User: The target is the ribonuclease VapC from Myxococcota.

Target sequence: MPRVVAYTPVAGGNTPGHRGGKALRLVVDTDVVAAALLGEDRRGREAERLLVGLAEALMPSHWKAEFANVVWKAARAGRLPIDCVEKIMTTASRLPVHSVAVDRLWKGAVARAIATDHPVYDTLFVELAVRQRLPLVSYDRALQKHFPEVVLRPSEIAPRGKQ

Starting minibinder: MSEKLEKLIKKVEKMIKKLEKEKEVIDELLDASSSKDASSKLSVIKLDLFEESVEVQAMKNKLKEAKAFLEAAKEAEEEQ

Every structure and outcome here is computed, and none rests on a binding measurement.

The first candidate changes the binder's K to T at position 46, D to H at 48 and E to L at 51. How does it fare?

Advisor: It ranks far worse than the start, with no reliable pose. On the binder's second helix, D48 and E51 form salt bridges to target K87, and E51 also pairs with R94 and hydrogen-bonds to T91. K46 only grazes target G39. Losing the acids is a plausible cause, though no substitution is isolated.

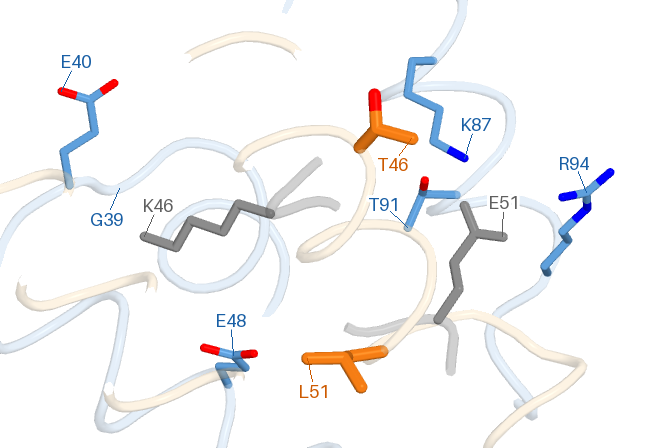
E to L at 51 and K to T at 46, overlaid on the earlier pose near target K87, T91 and R94, with old side chains gray, new ones orange and target residues blue. The close-ups each come from a single predicted structure, whose polar contacts are dashed; the text follows the consensus of the predictions, so the two can differ.

User: What about D to A at position 27?

Advisor: Predicted affinity is lower. D27, on the first helix, lies against target R45 and pairs with its charge, which alanine cannot do. Binder K23 also loses its salt bridge to target E48.

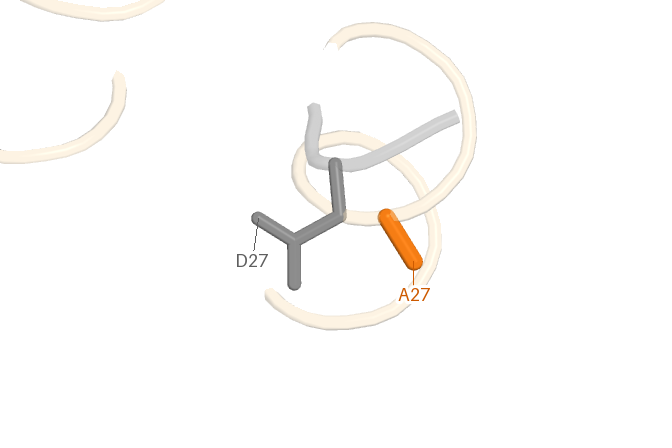
D to A at 27, with the old binder overlaid on the new pose.

User: And S to W at position 34?

Advisor: Predicted binding is essentially unchanged. Neither side chain makes lasting contact with the target from this loop position, so the start remains the working design.

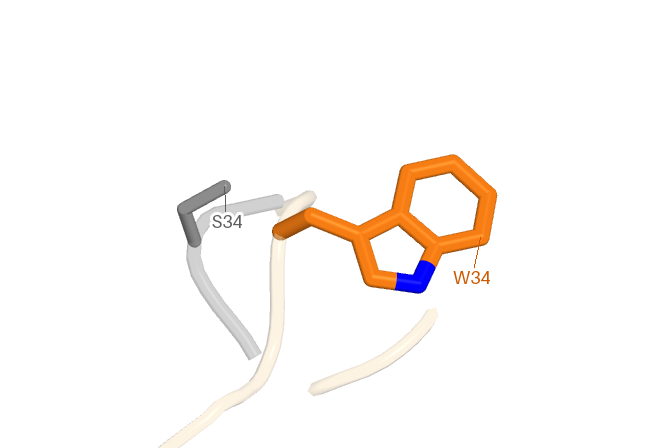
S to W at 34, with no target residue near enough to draw.

User: Next come K to S at position 23, E to Q at 24 and L to E at 47.

Advisor: This is expected to be a far weaker binder, and it finds no dependable pose. L47 nestles against target L37, K87 and I88, a largely greasy patch where a charge would probably be costly. But K23's salt bridge to target E48 is also removed, and E24 brushes target R45, so the cause may be shared.

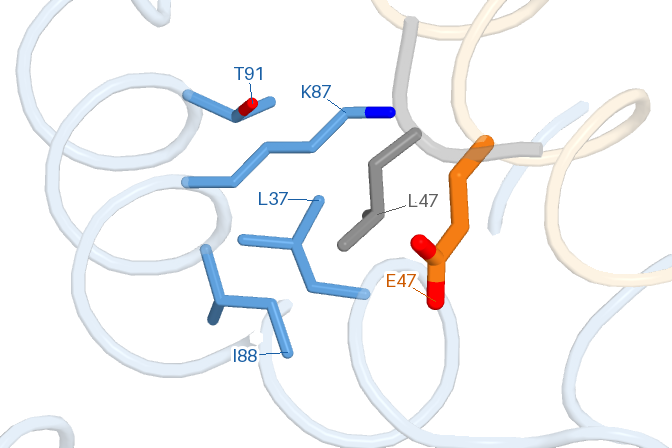
L to E at 47, beside target L37, K87, I88 and T91.

User: How about D to E at position 27, F to M at 50 and V to H at 54?

Advisor: The candidate ranks far worse, and its placement is uncertain. F50 sits centrally against target L37, E48, L51, V52, T91 and L95, while V54 touches target P96 and D27 pairs with R45. With all of these altered together, no one substitution can be blamed.

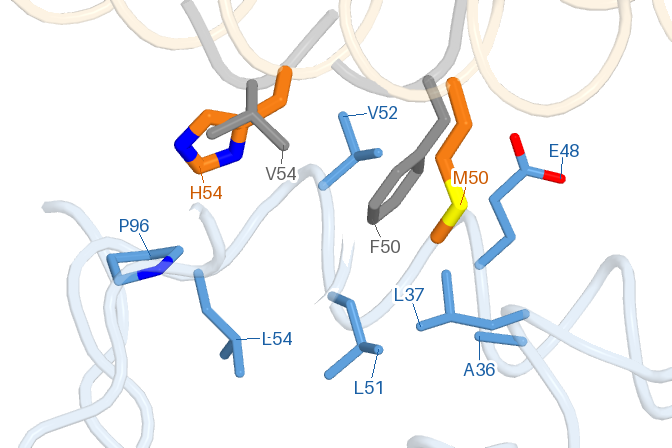
F to M at 50 and V to H at 54, near target L37, L51, V52 and P96.

User: Suppose F to M at position 50 comes with E to L at 20 and E to W at 24?

Advisor: Predicted binding is again greatly reduced, with no convincing pose. E20's salt bridge to target R45 is removed, and a bulky ring replaces E24 beside that arginine. Methionine's own effect remains unknown.

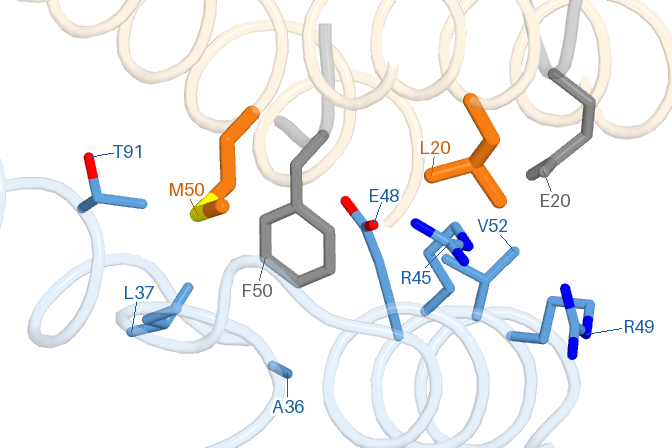
F to M at 50 and E to L at 20, with target L37, R45, R49 and V52.

User: What does F to K at position 50 do alone?

Advisor: It is predicted to bind far more weakly, without a settled pose. The phenyl ring covers a mostly hydrophobic surface, and burying lysine's charge there is probably unfavorable.

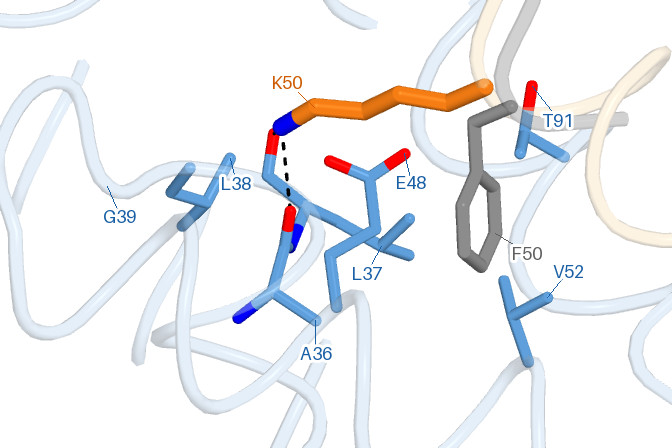
F to K at 50, near target A36, L37, E48 and V52.

User: And E to D at position 20, Q to N at 57 and A to M at 73?

Advisor: This ranks better and becomes the working design. Where Q57 rested on target V52, the shorter N57 hydrogen-bonds to the backbone of target V52, G53 and L54. D20 gives up the salt bridge to target R45, and position 73 stays out of contact.

The pose also shifts. Binder K23 trades target E48 for the backbone of V52, D27 loses its bridge to R45, and binder L30 and D31 approach E48, the latter bringing like charges together. The new hydrogen bonds may explain the gain, but their share is not isolated.

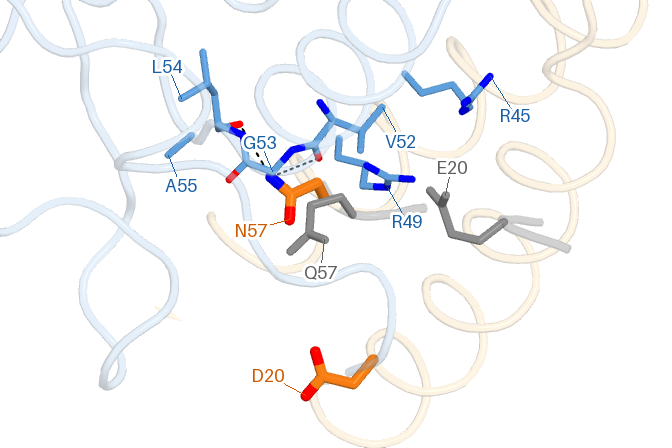
Q to N at 57 and E to D at 20, with target R45, V52, G53 and L54.

User: From there, what about E to P at position 24, F to L at 50 and E to M at 51?

Advisor: Predicted affinity drops, and the pose moves. L50 only skims the surface that F50 covered. M51 rests on target T91, R94 and L95 but cannot keep glutamate's salt bridges or hydrogen bond. Position 24 is out of contact, though proline may strain its helix. Any of these could contribute.

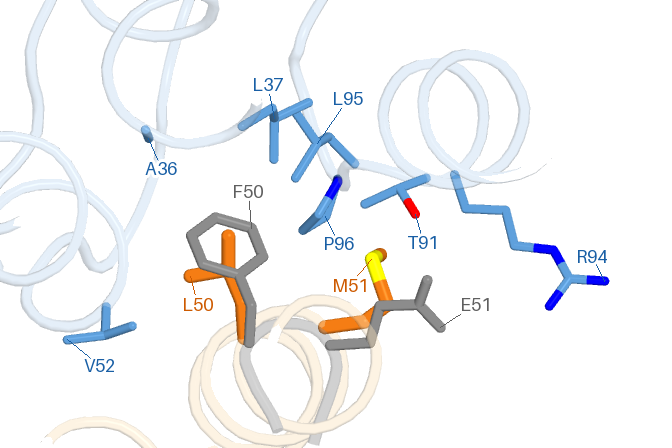
F to L at 50 and E to M at 51, near target L37, V52, T91 and R94.

User: What happens with L to G at position 30?

Advisor: It ranks far worse, and no trustworthy pose emerges. L30 leans on target E48. Glycine removes that packing and tends to destabilize helices, and either effect could matter.

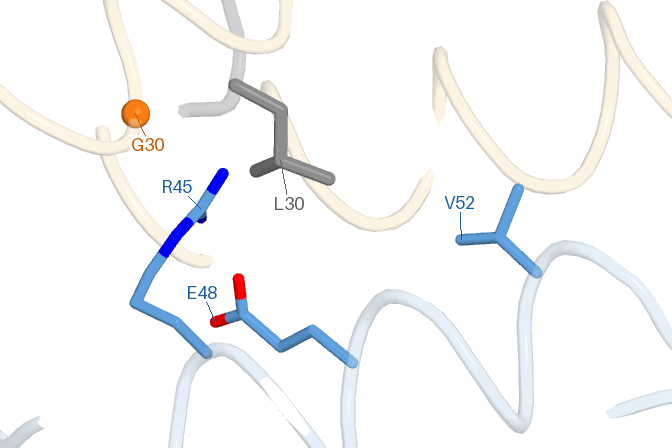
L to G at 30, near target R45, E48 and V52.

User: Now S to D at position 35, S to D at 43 and K to F at 46?

Advisor: A far weaker binder is expected, with no clear pose. In the working design, K46 forms a salt bridge to target E48, which phenylalanine cannot. S35 grazes target E40, so aspartate there may be repelled, while S43 has no stable contact. These effects cannot be separated.

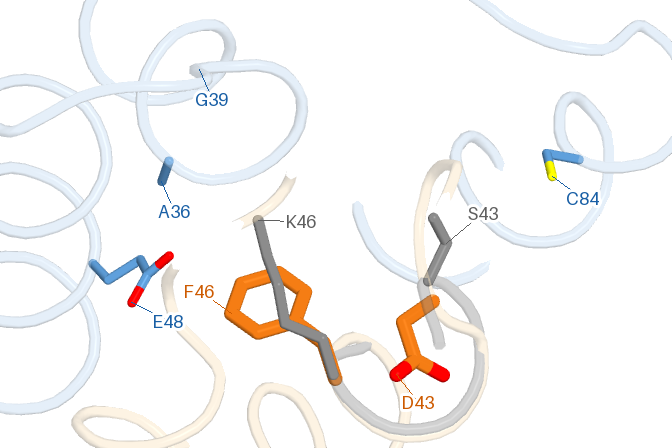
K to F at 46 and S to D at 43, with target A36, G39, E48 and C84.

User: What about S to W at position 34 on the current working design?

Advisor: This time predicted binding is improved, and the substitution is carried forward. In the shifted pose, S34 already touches target R45 and hydrogen-bonds to E48. Tryptophan keeps both interactions and spreads over target G39, E40 and G44, where the glycines leave backbone exposed for a flat ring. Binder D31 also gains a salt bridge to R45. The earlier neutral result probably reflects a loop that was then out of reach.

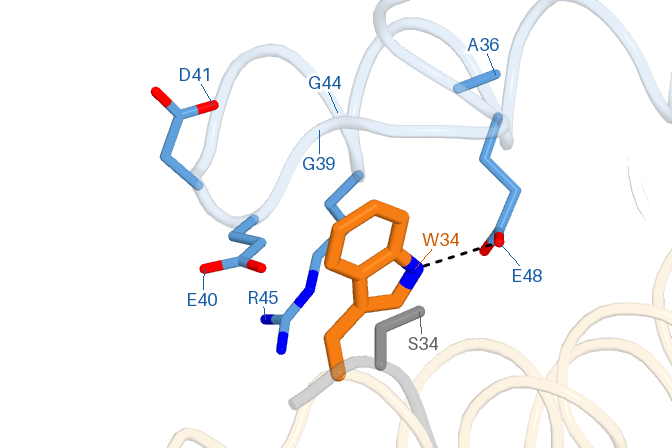
S to W at 34, among target G39, E40, G44, R45 and E48.

User: Next are D to E at position 27, L to Q at 47 and N to D at 61.

Advisor: The candidate ranks far worse and cannot be placed reliably. L47 lies against target K87, I88 and T91, N61 rests on target A55, and D27 just brushes V52. Both polar replacements for L47 accompany large losses, suggesting a need for hydrophobic packing, though neither comes alone.

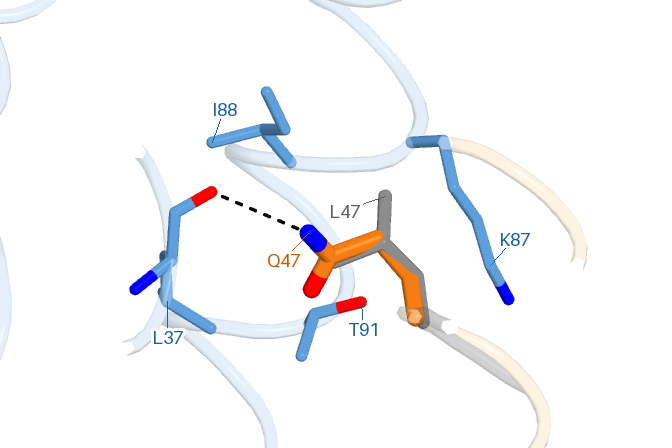
L to Q at 47, beside target L37, K87, I88 and T91.

User: How about K to L at position 23, S to A at 53 and V to R at 54?

Advisor: Predicted affinity is about the same, so the working design stays. L23 loses the hydrogen bond to target V52's backbone, while A53 still touches V52. Valine at 54 contacted target V52 and L95; arginine lies along L51, V52 and P96 and hydrogen-bonds to the backbone of L51 and L54. As the pose shifts, binder D27 pairs with target R45 and R49, but K46 loses its bridge to E48. Gains and losses appear to cancel.

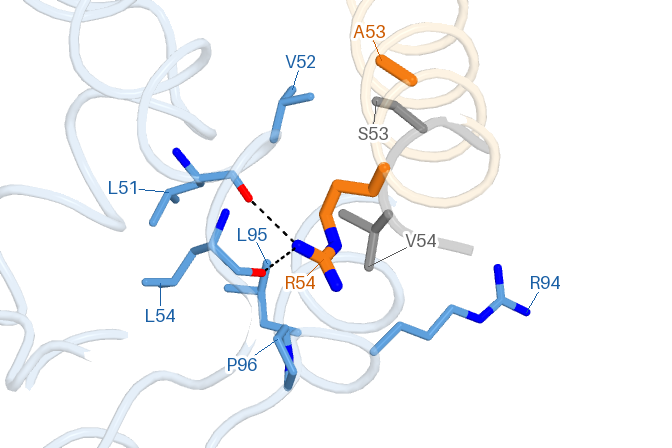
V to R at 54 and S to A at 53, near target L51, V52, L54 and P96.

User: And N to A at position 57?

Advisor: It is predicted to bind more weakly. Alanine cannot make asparagine's hydrogen bonds to the backbone of target G53 and L54, and binder S53 and V54 also slip off target V52. This lone substitution supports N57 as an anchor.

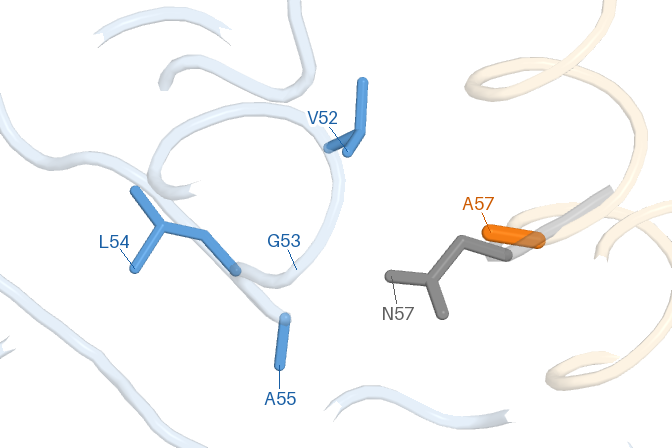
N to A at 57, by target V52, G53, L54 and A55.

User: What about L to M at position 30, V to E at 54 and K to L at 60?

Advisor: Predicted binding is greatly reduced. M30 loses leucine's contact with target E48, and E54 keeps target V52 but not L95. The pose moves, and binder D31 loses its salt bridges to target R45 and R49, while K23 and D27 regain their original partners. L60 removes a positive charge near target R160, but any benefit appears outweighed.

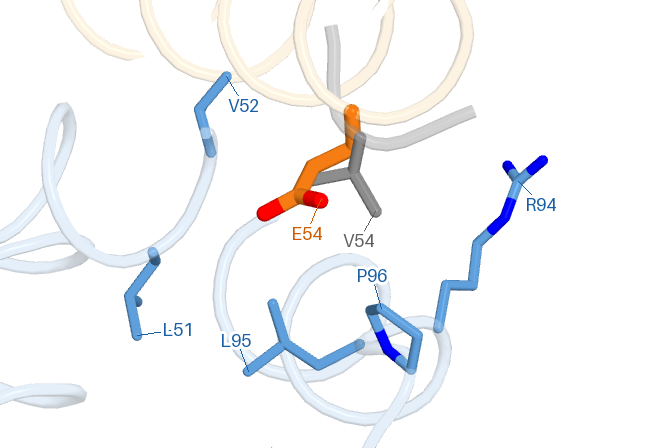
V to E at 54, near target L51, V52, L95 and P96.

User: And S to I at position 43, K to R at 46 and F to M at 50?

Advisor: This ranks better and becomes the working design. I43 reaches target P81 and C84, where serine had no lasting contact. R46 keeps lysine's salt bridge to target E48 and hydrogen bond to A36's backbone, and its broader charged group also reaches L37's backbone. M50 still covers target L37, E48, L51 and V52, but not T91 or L95. Methionine is thus tolerated in this setting, though no single substitution can take the credit.

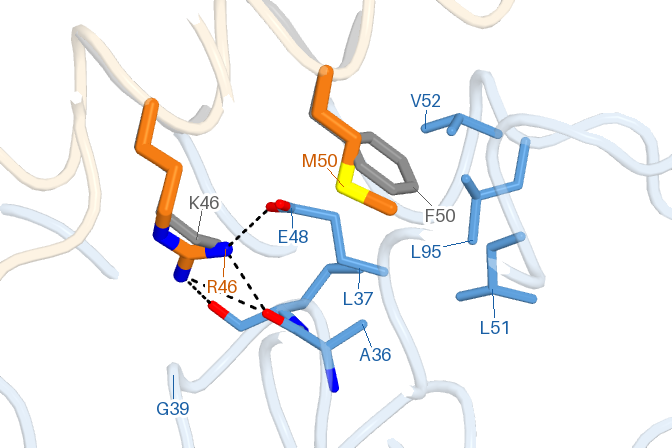
F to M at 50 and K to R at 46, with target A36, L37, E48 and V52.

User: Which design is best overall?

Advisor: That last candidate, which ranks far better than the start and has a confidently predicted interface. It carries D20, W34, I43, R46, M50, N57 and M73.

Final sequence: MSEKLEKLIKKVEKMIKKLDKEKEVIDELLDASWSKDASSKLIVIRLDLMEESVEVNAMKNKLKEAKAFLEAMKEAEEEQ

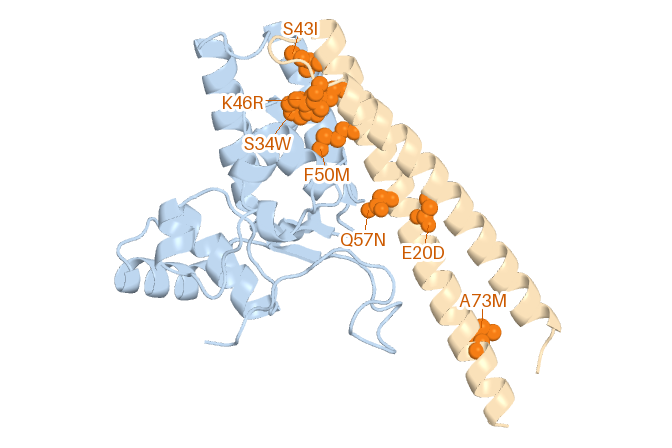
The final complex, with the target pale blue, the binder pale orange and side chains that differ from the start as orange spheres.

User: What does this target want from a binder?

Advisor: The predictions favor a hydrophobic center on the second helix: leucine at 47 and phenylalanine or methionine at 50, against target L37, L51, V52 and I88, with I43 extending it toward P81 and C84.

Around it they favor matched charges: acids at binder 48 and 51 for target K87 and R94, an acid at 31 for R45 and R49, and lysine or arginine at 46 for E48. Much of that evidence comes from combined substitutions. Single substitutions support N57 for the target's exposed backbone, L30 against E48, and W34 when the pose brings the loop within reach.

They argue against lysine at 50, glycine at 30 and alanine at 57, or at 27 while it pairs with target R45. Less certainly, they disfavor polar residues at 47 and removing the charges at 46, 48 and 51.